# Editing a nanobody against a non-heme chloroperoxidase

The target is a non-heme chloroperoxidase from Flavobacteriaceae.

Target sequence: MIILAVPPDDLFKGMENGIKNDRAGFLKGFGSGFVNYEENKERISQAQLDYNFQIALDASPKGTLDCINAFGRTDLRDALKKIDVPTLFIHGDTDNIVPIEPSSKQGHSIVKDSKLEIIKDAPHGLYVTHKDEVNKILLDFIK

Starting nanobody, numbered sequentially along the chain: QVQLQESGGGLVQPGGSLRLSCAASGTTFSLNSMGWYRQAPGKERELVASIFVLGYTYYAESVEGRFTISRDNVKNTLYLQMNSLKPEDTAMYYCRDYRYKSWGQGTQVTVSS

Folding the sequences together gives this model.
């Protein structure tokens, strides 16, 4: 998944403010948004959501913010142009964390021999909520 | 589930400026990526700008350097500052909350000499 053009100074604004004000509340909301929990309750249990939240709470806040900042400084468009092997993009059309249009759709338009598989109503964490759909797409691609 | 209301459009001369607003309700606004799209008559809807939940922004090449997307999480409002407007920017402008597939009613921007 590729973020193609962002100024670095905007990277932390929402995350940093949320963590400063209420880290637990922010991580719970972010975790819910990662899987679009309200829309995917029949695909992921509250227990699994709570477990993932606890794992996030145990992570280093500084390490988490540093990793996010590093992502924001990379423009991969020139590297994408060089890809000359069969390439698969899998993306949910309701991905709230990394929207499909500025990311996978741009990558698909750049990479010559690529397929874009869009999973309807899938969130960012689609490998958790839509695992059967993802597995079928992967198996079809590598056959 | 989410309600989006765009405003701020109007008629403006080339080179002018407008600021569009999108009021959002029924959502956890600060935790959602948001975007502005536009549709000119007879054309497909196109992405103009996005602001990601992580703070990243994206701009279409045709508007980069002239338009600025921003948000106010206290007011639950998304903005698009449009400067140096051109006749080619004439379109109906829509905001979008990427968690949902719904659109607002749009606000018309007309750039005409």
């Amino acid at each position: 998944m590729i973020i193609l053009a962002v100024p670095p100074d905007d990277l932390f604004k929402g995350m940093e403010n949320g963590i400063k004000n209420d880290r637990a509340g922010f991580l719970k909301g972010f975790g819910s948004g990662f899987v679009n929990y309200e829309e995917n309750k029949e695909r992921i249990s509250q227990a699994q959501l709570d477990y993932n939240f606890q794992i996030a709470l145990d992570a280093s806040p500084k390490g988490t913010l540093d990793c996010i900042n590093a992502f924001g400084r990379t423009d991969l468009r020139d590297a994408l142009k060089k890809i000359d092997v069969p390439t698969l993009f899998i993306h949910g059309d309701t991905d709230n964390i990394v929207p499909i249009e500025p990311s996978s759709k741009q990558g698909h338009s750049i990479v010559k021999d690529s397929k874009l598989e869009i999973i309807k109503d899938a969130p960012h964490g689609l490998y958790v909520t839509h695992k059967d759909e993802v597995n079928k797409i992967l198996l079809d691609f590598i056959k | 589930q989410v309600q989006l209301q765009e405003s701020g459009g109007g008629l403006v001369q080339p080179g002018g400026s407008l600021r569009l607003s999108c009021a959002a309700s029924g959502t956890t606004f600060s935790l959602n990526s948001m975007g502005w799209y536009r549709q000119a008559p007879g054309k497909e809807r196109e992405l103009v700008a996005s602001i990601f939940v992580l703070g990243y922004t994206y701009y279409a090449e045709s508007v980069e350097g002239r338009f600025t997307i921003s948000r106010d999480n206290v007011k639950n409002t998304l903005y698009l500052q449009m400067n140096s407007l051109k006749p080619e920017d004439t379109a109906m402008y829509y905001c979008r909350d990427y968690r949902y597939k719904s659109w607002g009613q749009g606000t018309q921007v007309t750039v005409s000499s």

All structures and effects on binding described here are computed predictions, not measurements.

## CDR2 and CDR3

The first mutant carries L54Y, whose predicted effect on binding is unfavorable. The binder's L54, in CDR2, rests against the target's hydrophobic M15 and F30. With tyrosine there, the binder cannot be placed reliably, perhaps because the larger ring does not fit this arrangement of the loop.

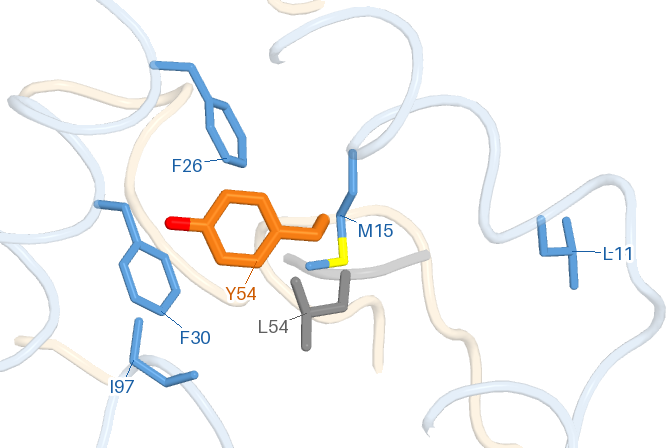
L54Y near target M15, F26 and F30, with the old side chain gray, the new one orange and target residues blue. Each close-up shows one of several predicted models, with close polar atoms joined by dashes; the text counts only contacts that most of the models share.

If Y58D, Y98K and Y100R are engineered into the starting binder, it is expected to be a far looser partner. Y58 in CDR2 lies against target P102 and Q106, while in CDR3, Y98 covers target P99 and Y100 grazes E39. Aromatic rings suit proline surfaces, and charged replacements may forfeit that packing, but the mutant's position is uncertain and no single edit can be blamed.

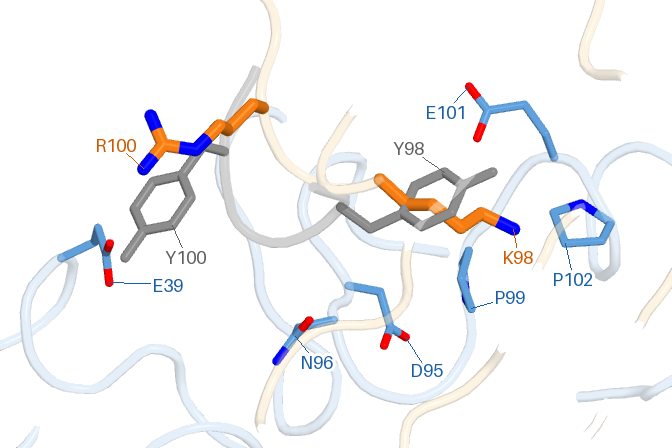
Y98K and Y100R laid onto the earlier design's pose, near target E39 and P99.

## CDR1, CDR2 and the target's N96 loop

S33N with T57V, compared with the best design so far, is predicted to reduce affinity sharply. S33 in CDR1 hydrogen bonds to the backbone of target N96 through both its backbone and its side chain, and touches P99. T57 in CDR2 only skims target A5, V6 and P7. No dependable complex emerges; position 33 seems to have more to lose.

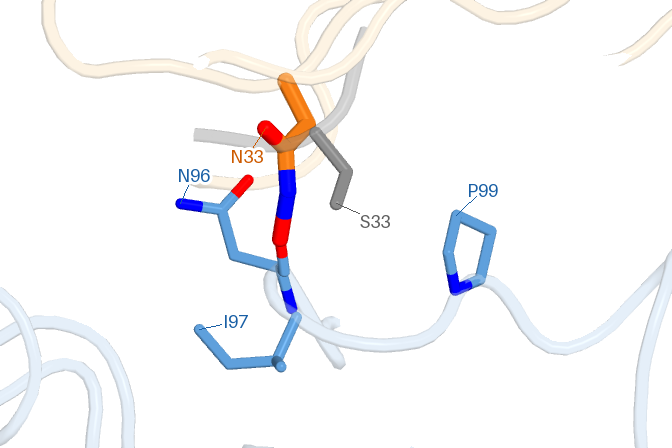
S33N beside target N96, I97 and P99.

For S50Y, the prediction is severely impaired binding. This small CDR2 serine just reaches target P102, and the mutant finds no convincing placement. A lightly used position may still lack room for an aromatic ring.

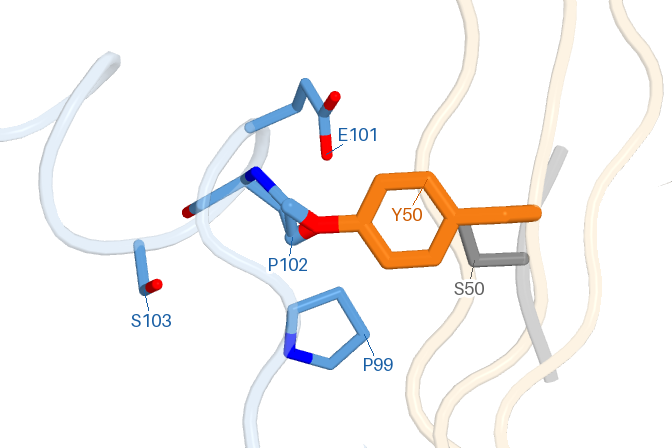
S50Y near target P99, E101 and P102.

S33N with Y58A probably leaves the binder holding much less tightly, as modelled. Alanine removes the ring that met target P102 and Q106, while asparagine replaces the hydroxyl bonded to target N96. Without a trustworthy structure, either remains suspect.

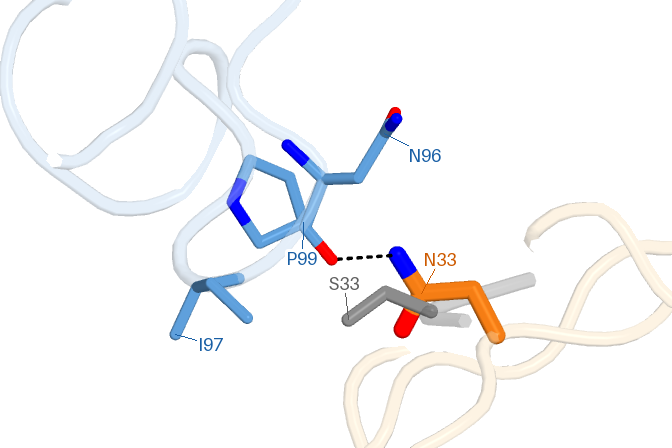
S33N with target N96, I97 and P99.

The computed effect of S33N, Y58W and Y98N together is strongly unfavorable. The original residues meet target N96, P102 and P99, respectively, and their replacements cannot be located with confidence. Keeping position 58 aromatic is not enough in this combination.

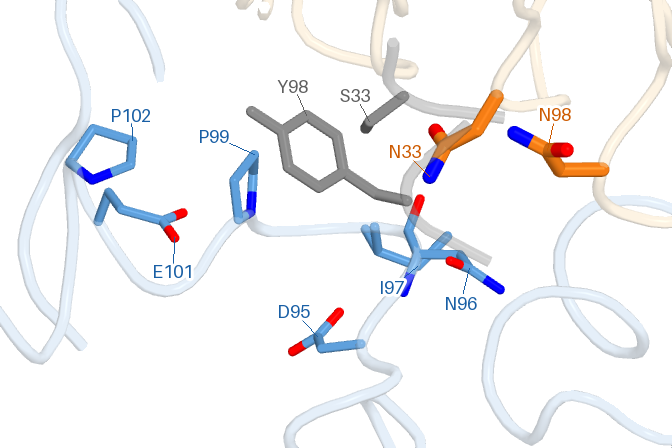
S33N and Y98N near target N96, P99 and E101.

With S33N alone, the target is predicted to find the binder a far looser partner. Again no reliable complex forms, so this edit suffices to do the damage. Serine's short side chain presumably lets the two backbones approach closely, where asparagine may crowd them. The starting design remains the best so far.

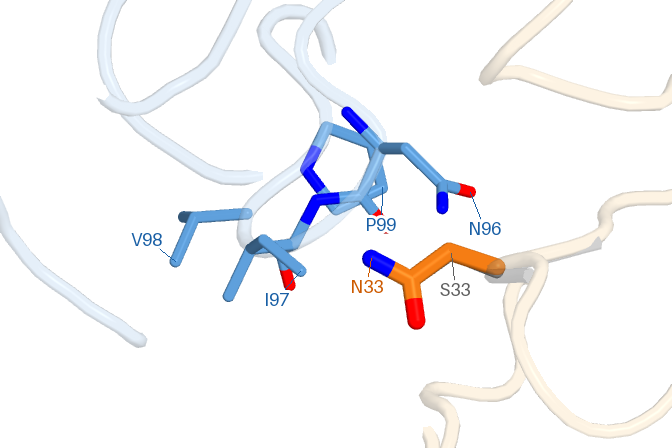
S33N laid onto the earlier design's pose, beside target N96, I97, V98 and P99.

## The surface around target F71 and P99

Y56W is predicted to leave affinity about the same. Y56 in CDR2 leans on target F71 and G72 and hydrogen bonds to the G72 backbone. Tryptophan keeps the packing and adds target M1 but gives up that bond, and binder R96 loses its bond to target D93. Gains and losses may cancel, and the edit is not kept.

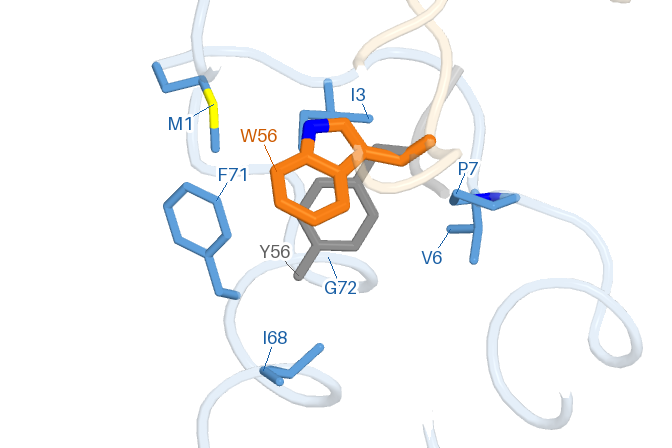
Y56W near target M1, F71 and G72.

Modelling F52W, Y100F and K101N together gives improved binding. In CDR2, W52 retains the contacts with target P99 and P102 and extends to L4, F71 and V98. In CDR3, F100 sits more firmly against target E39, while N101 trades salt bridges with target D93 and D121 for a hydrogen bond to D93. Binder S33 loses a backbone-to-backbone bond. The broader hydrophobic coverage plausibly outweighs these losses, though no edit is isolated. All three are carried forward.

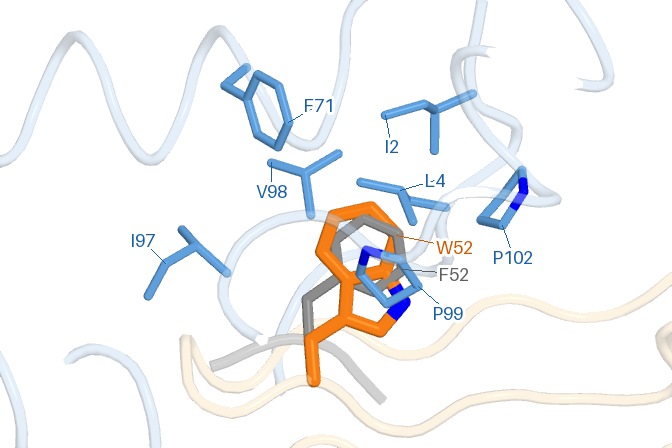
F52W among target L4, F71, V98, P99 and P102.

W52F, L54F and F100Y are expected to leave this new design binding much less tightly. They shrink the broadly engaged tryptophan, enlarge the leucine against target F30 and restore a hydroxyl near target E39. The resulting complex is too uncertain to show which matters.

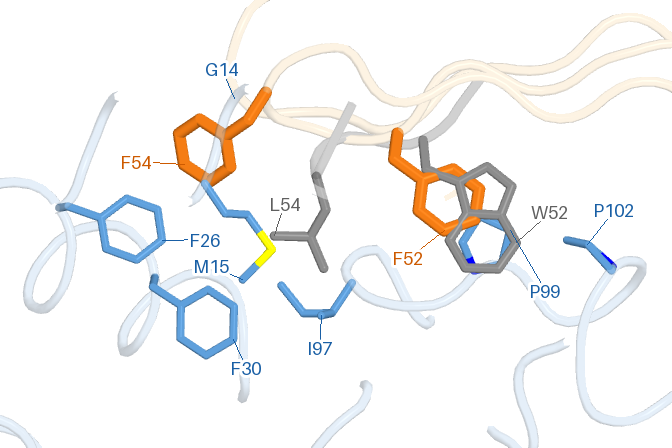
W52F and L54F near target M15, F30, P99 and P102.

## CDR1 and the far end of CDR2

The predicted effect of S33D with Y58W is strongly unfavorable. D33 touches target N96, I97 and P99, but bonds to the I97 backbone in place of serine's bonds to N96. W58 meets target L4 and P102, just as tyrosine did. Suspicion therefore falls on position 33, where a longer, charged side chain may be hard to bury.

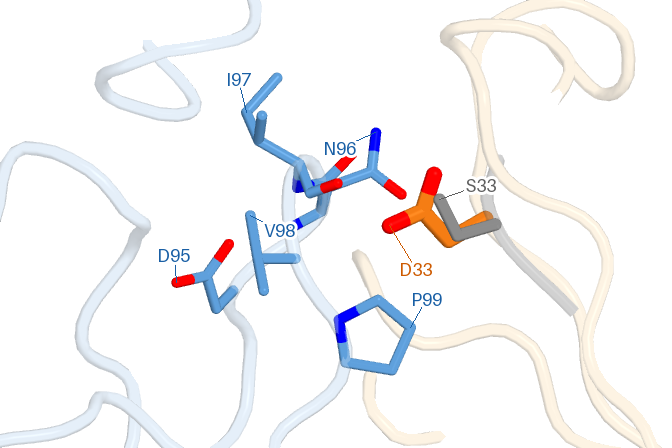
S33D beside target N96, I97 and P99.

If L31I and Y59D are introduced, the binder is expected to be an essentially unchanged partner. Position 31 in CDR1 loses its backbone hydrogen bond to target N96, and position 59 in CDR2 makes no lasting contact either way. A new salt bridge from binder E61 to target R77 and a hydrogen bond from binder Y98 to target E101 may compensate. Neither edit is kept.

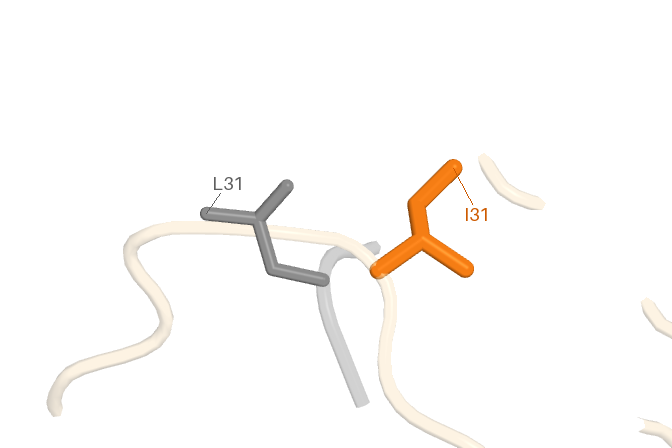
L31I, with no target residue close enough to draw.

## CDR2 and the target's N-terminal stretch

W52F with Y56A, compared with the best design so far, is predicted to reduce affinity. F52 reaches only target P99 and P102. Y56 has been spanning target L4, P7, I68, F71 and G72, whereas alanine meets just A5. Lost hydrophobic packing is a likely cause.

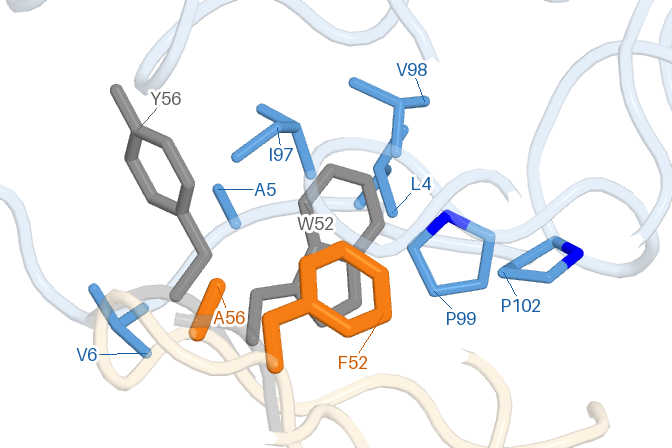
W52F and Y56A near target A5, P99 and P102.

For N32S with Y56G, the prediction is improved binding. Position 32 in CDR1 only brushes target N96, before and after. G56 gives up the tyrosine's packing and lies lightly by target D10 and L11 as the binder shifts. W52 gains target L11, and binder R99 gains a backbone hydrogen bond to target N96. Glycine may let CDR2 settle in a way other residues do not, although its contribution is not isolated. Both edits are carried forward.

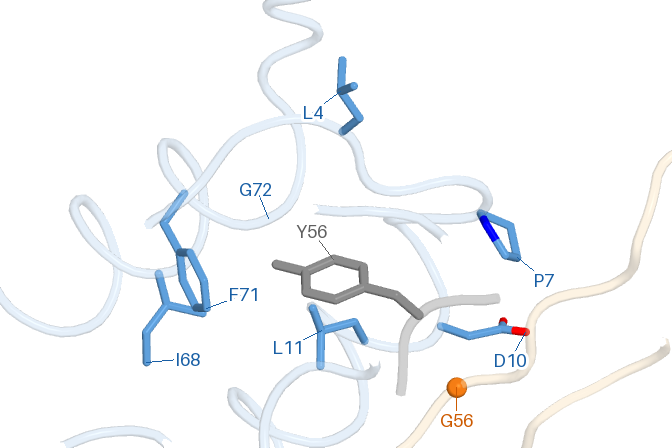
Y56G with target D10, L11, I68 and F71.

T57W with F100Y probably leaves the binder attached far less tightly, according to the prediction. W57 adds packing against target P7 and D10, and Y100 still meets target E39. Elsewhere, binder S33 and R99 lose contacts with target N96, and binder N101 loses its packing against target D93. Bulk at one edge may disturb another, but these changes hardly explain so large a drop.

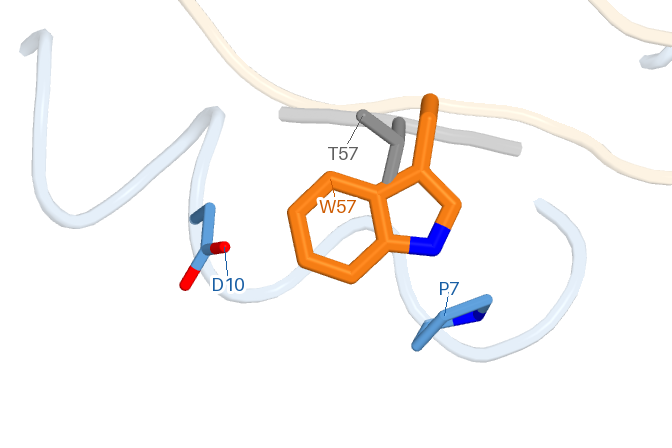
T57W beside target P7 and D10.

Made in the best design so far, L54Y has a favorable predicted effect on binding. Leucine now lies among target M15, F26, F30 and I97. Tyrosine keeps these hydrophobic partners, and its backbone hydrogen bonds to the backbones of target K13 and G14. W52 also gains target F12, and Y98 bonds to target E101. The edit is kept. The same substitution set back the starting design, so the intervening edits and shifted pose have presumably made room for it.

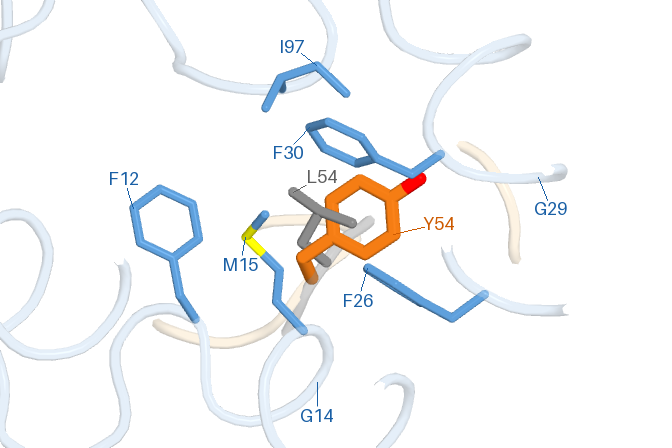
L54Y among target G14, M15, F26, F30 and I97.

If V53E, G55S and Y58F are then built into CDR2, the binder is predicted to be a far looser partner. Position 53 stays at the fringe of target N96, and F58 keeps target P102 while exchanging V6 for A5. S55 loses glycine's backbone pairing with target F12 and bonds to the I97 backbone instead, while W52 leaves target L11 and F12. CDR2 seems to peel away from this stretch, though any of the edits could contribute. None is kept.

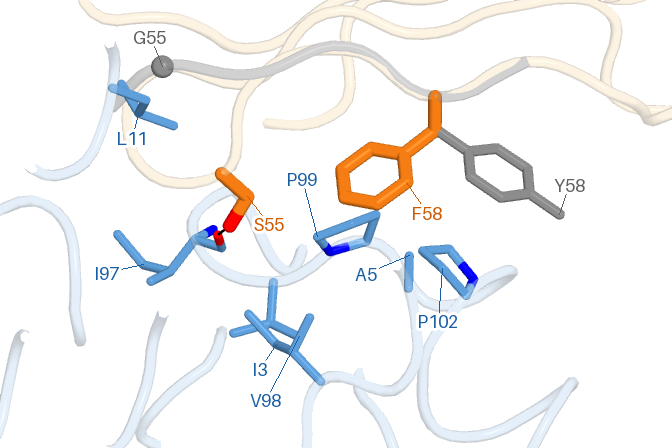
G55S and Y58F near target A5, L11, I97 and P102, with the old binder laid onto the new pose.

## The whole interface

The best design overall carries N32S, F52W, L54Y, Y56G, Y100F and K101N. It is predicted to bind far better than the start, with a confidently modelled interface.

Final sequence: QVQLQESGGGLVQPGGSLRLSCAASGTTFSLSSMGWYRQAPGKERELVASIWVYGGTYYAESVEGRFTISRDNVKNTLYLQMNSLKPEDTAMYYCRDYRFNSWGQGTQVTVSS

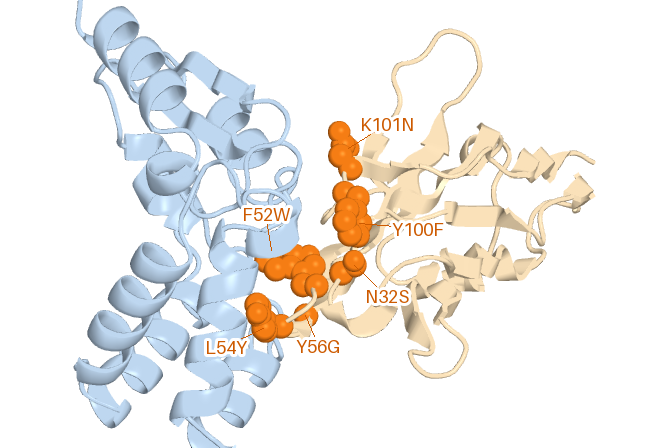
The final complex, with the target pale blue, the binder pale orange and side chains that differ from the start as orange spheres.

The predictions favor a binder that holds the target's loop from D93 to P102 with close polar contacts. Binder S33 and the backbones of L31 and R99 bond to target N96. Binder Y37, R96 and Y98 engage target E101, while binder R96 and N101 bond to target D93. Aromatic rings at binder positions 58 and 98 cover the loop's prolines, and F100 rests on target E39.

In CDR2, they favor large rings beside glycines: W52 spanning target L11, F12, V98, P99 and P102, Y54 against the patch around target M15 and F30, and G55 pairing with the target's backbone. Y54 is favored only in the later design, which includes W52 and G56.

They argue against asparagine at binder position 33 and tyrosine at 50. Less certainly, since these edits come in combinations, they also disfavor aspartate at 33, a return to phenylalanine at 52, serine at 55, tryptophan at 57, and charges in place of the rings that cover the target's prolines.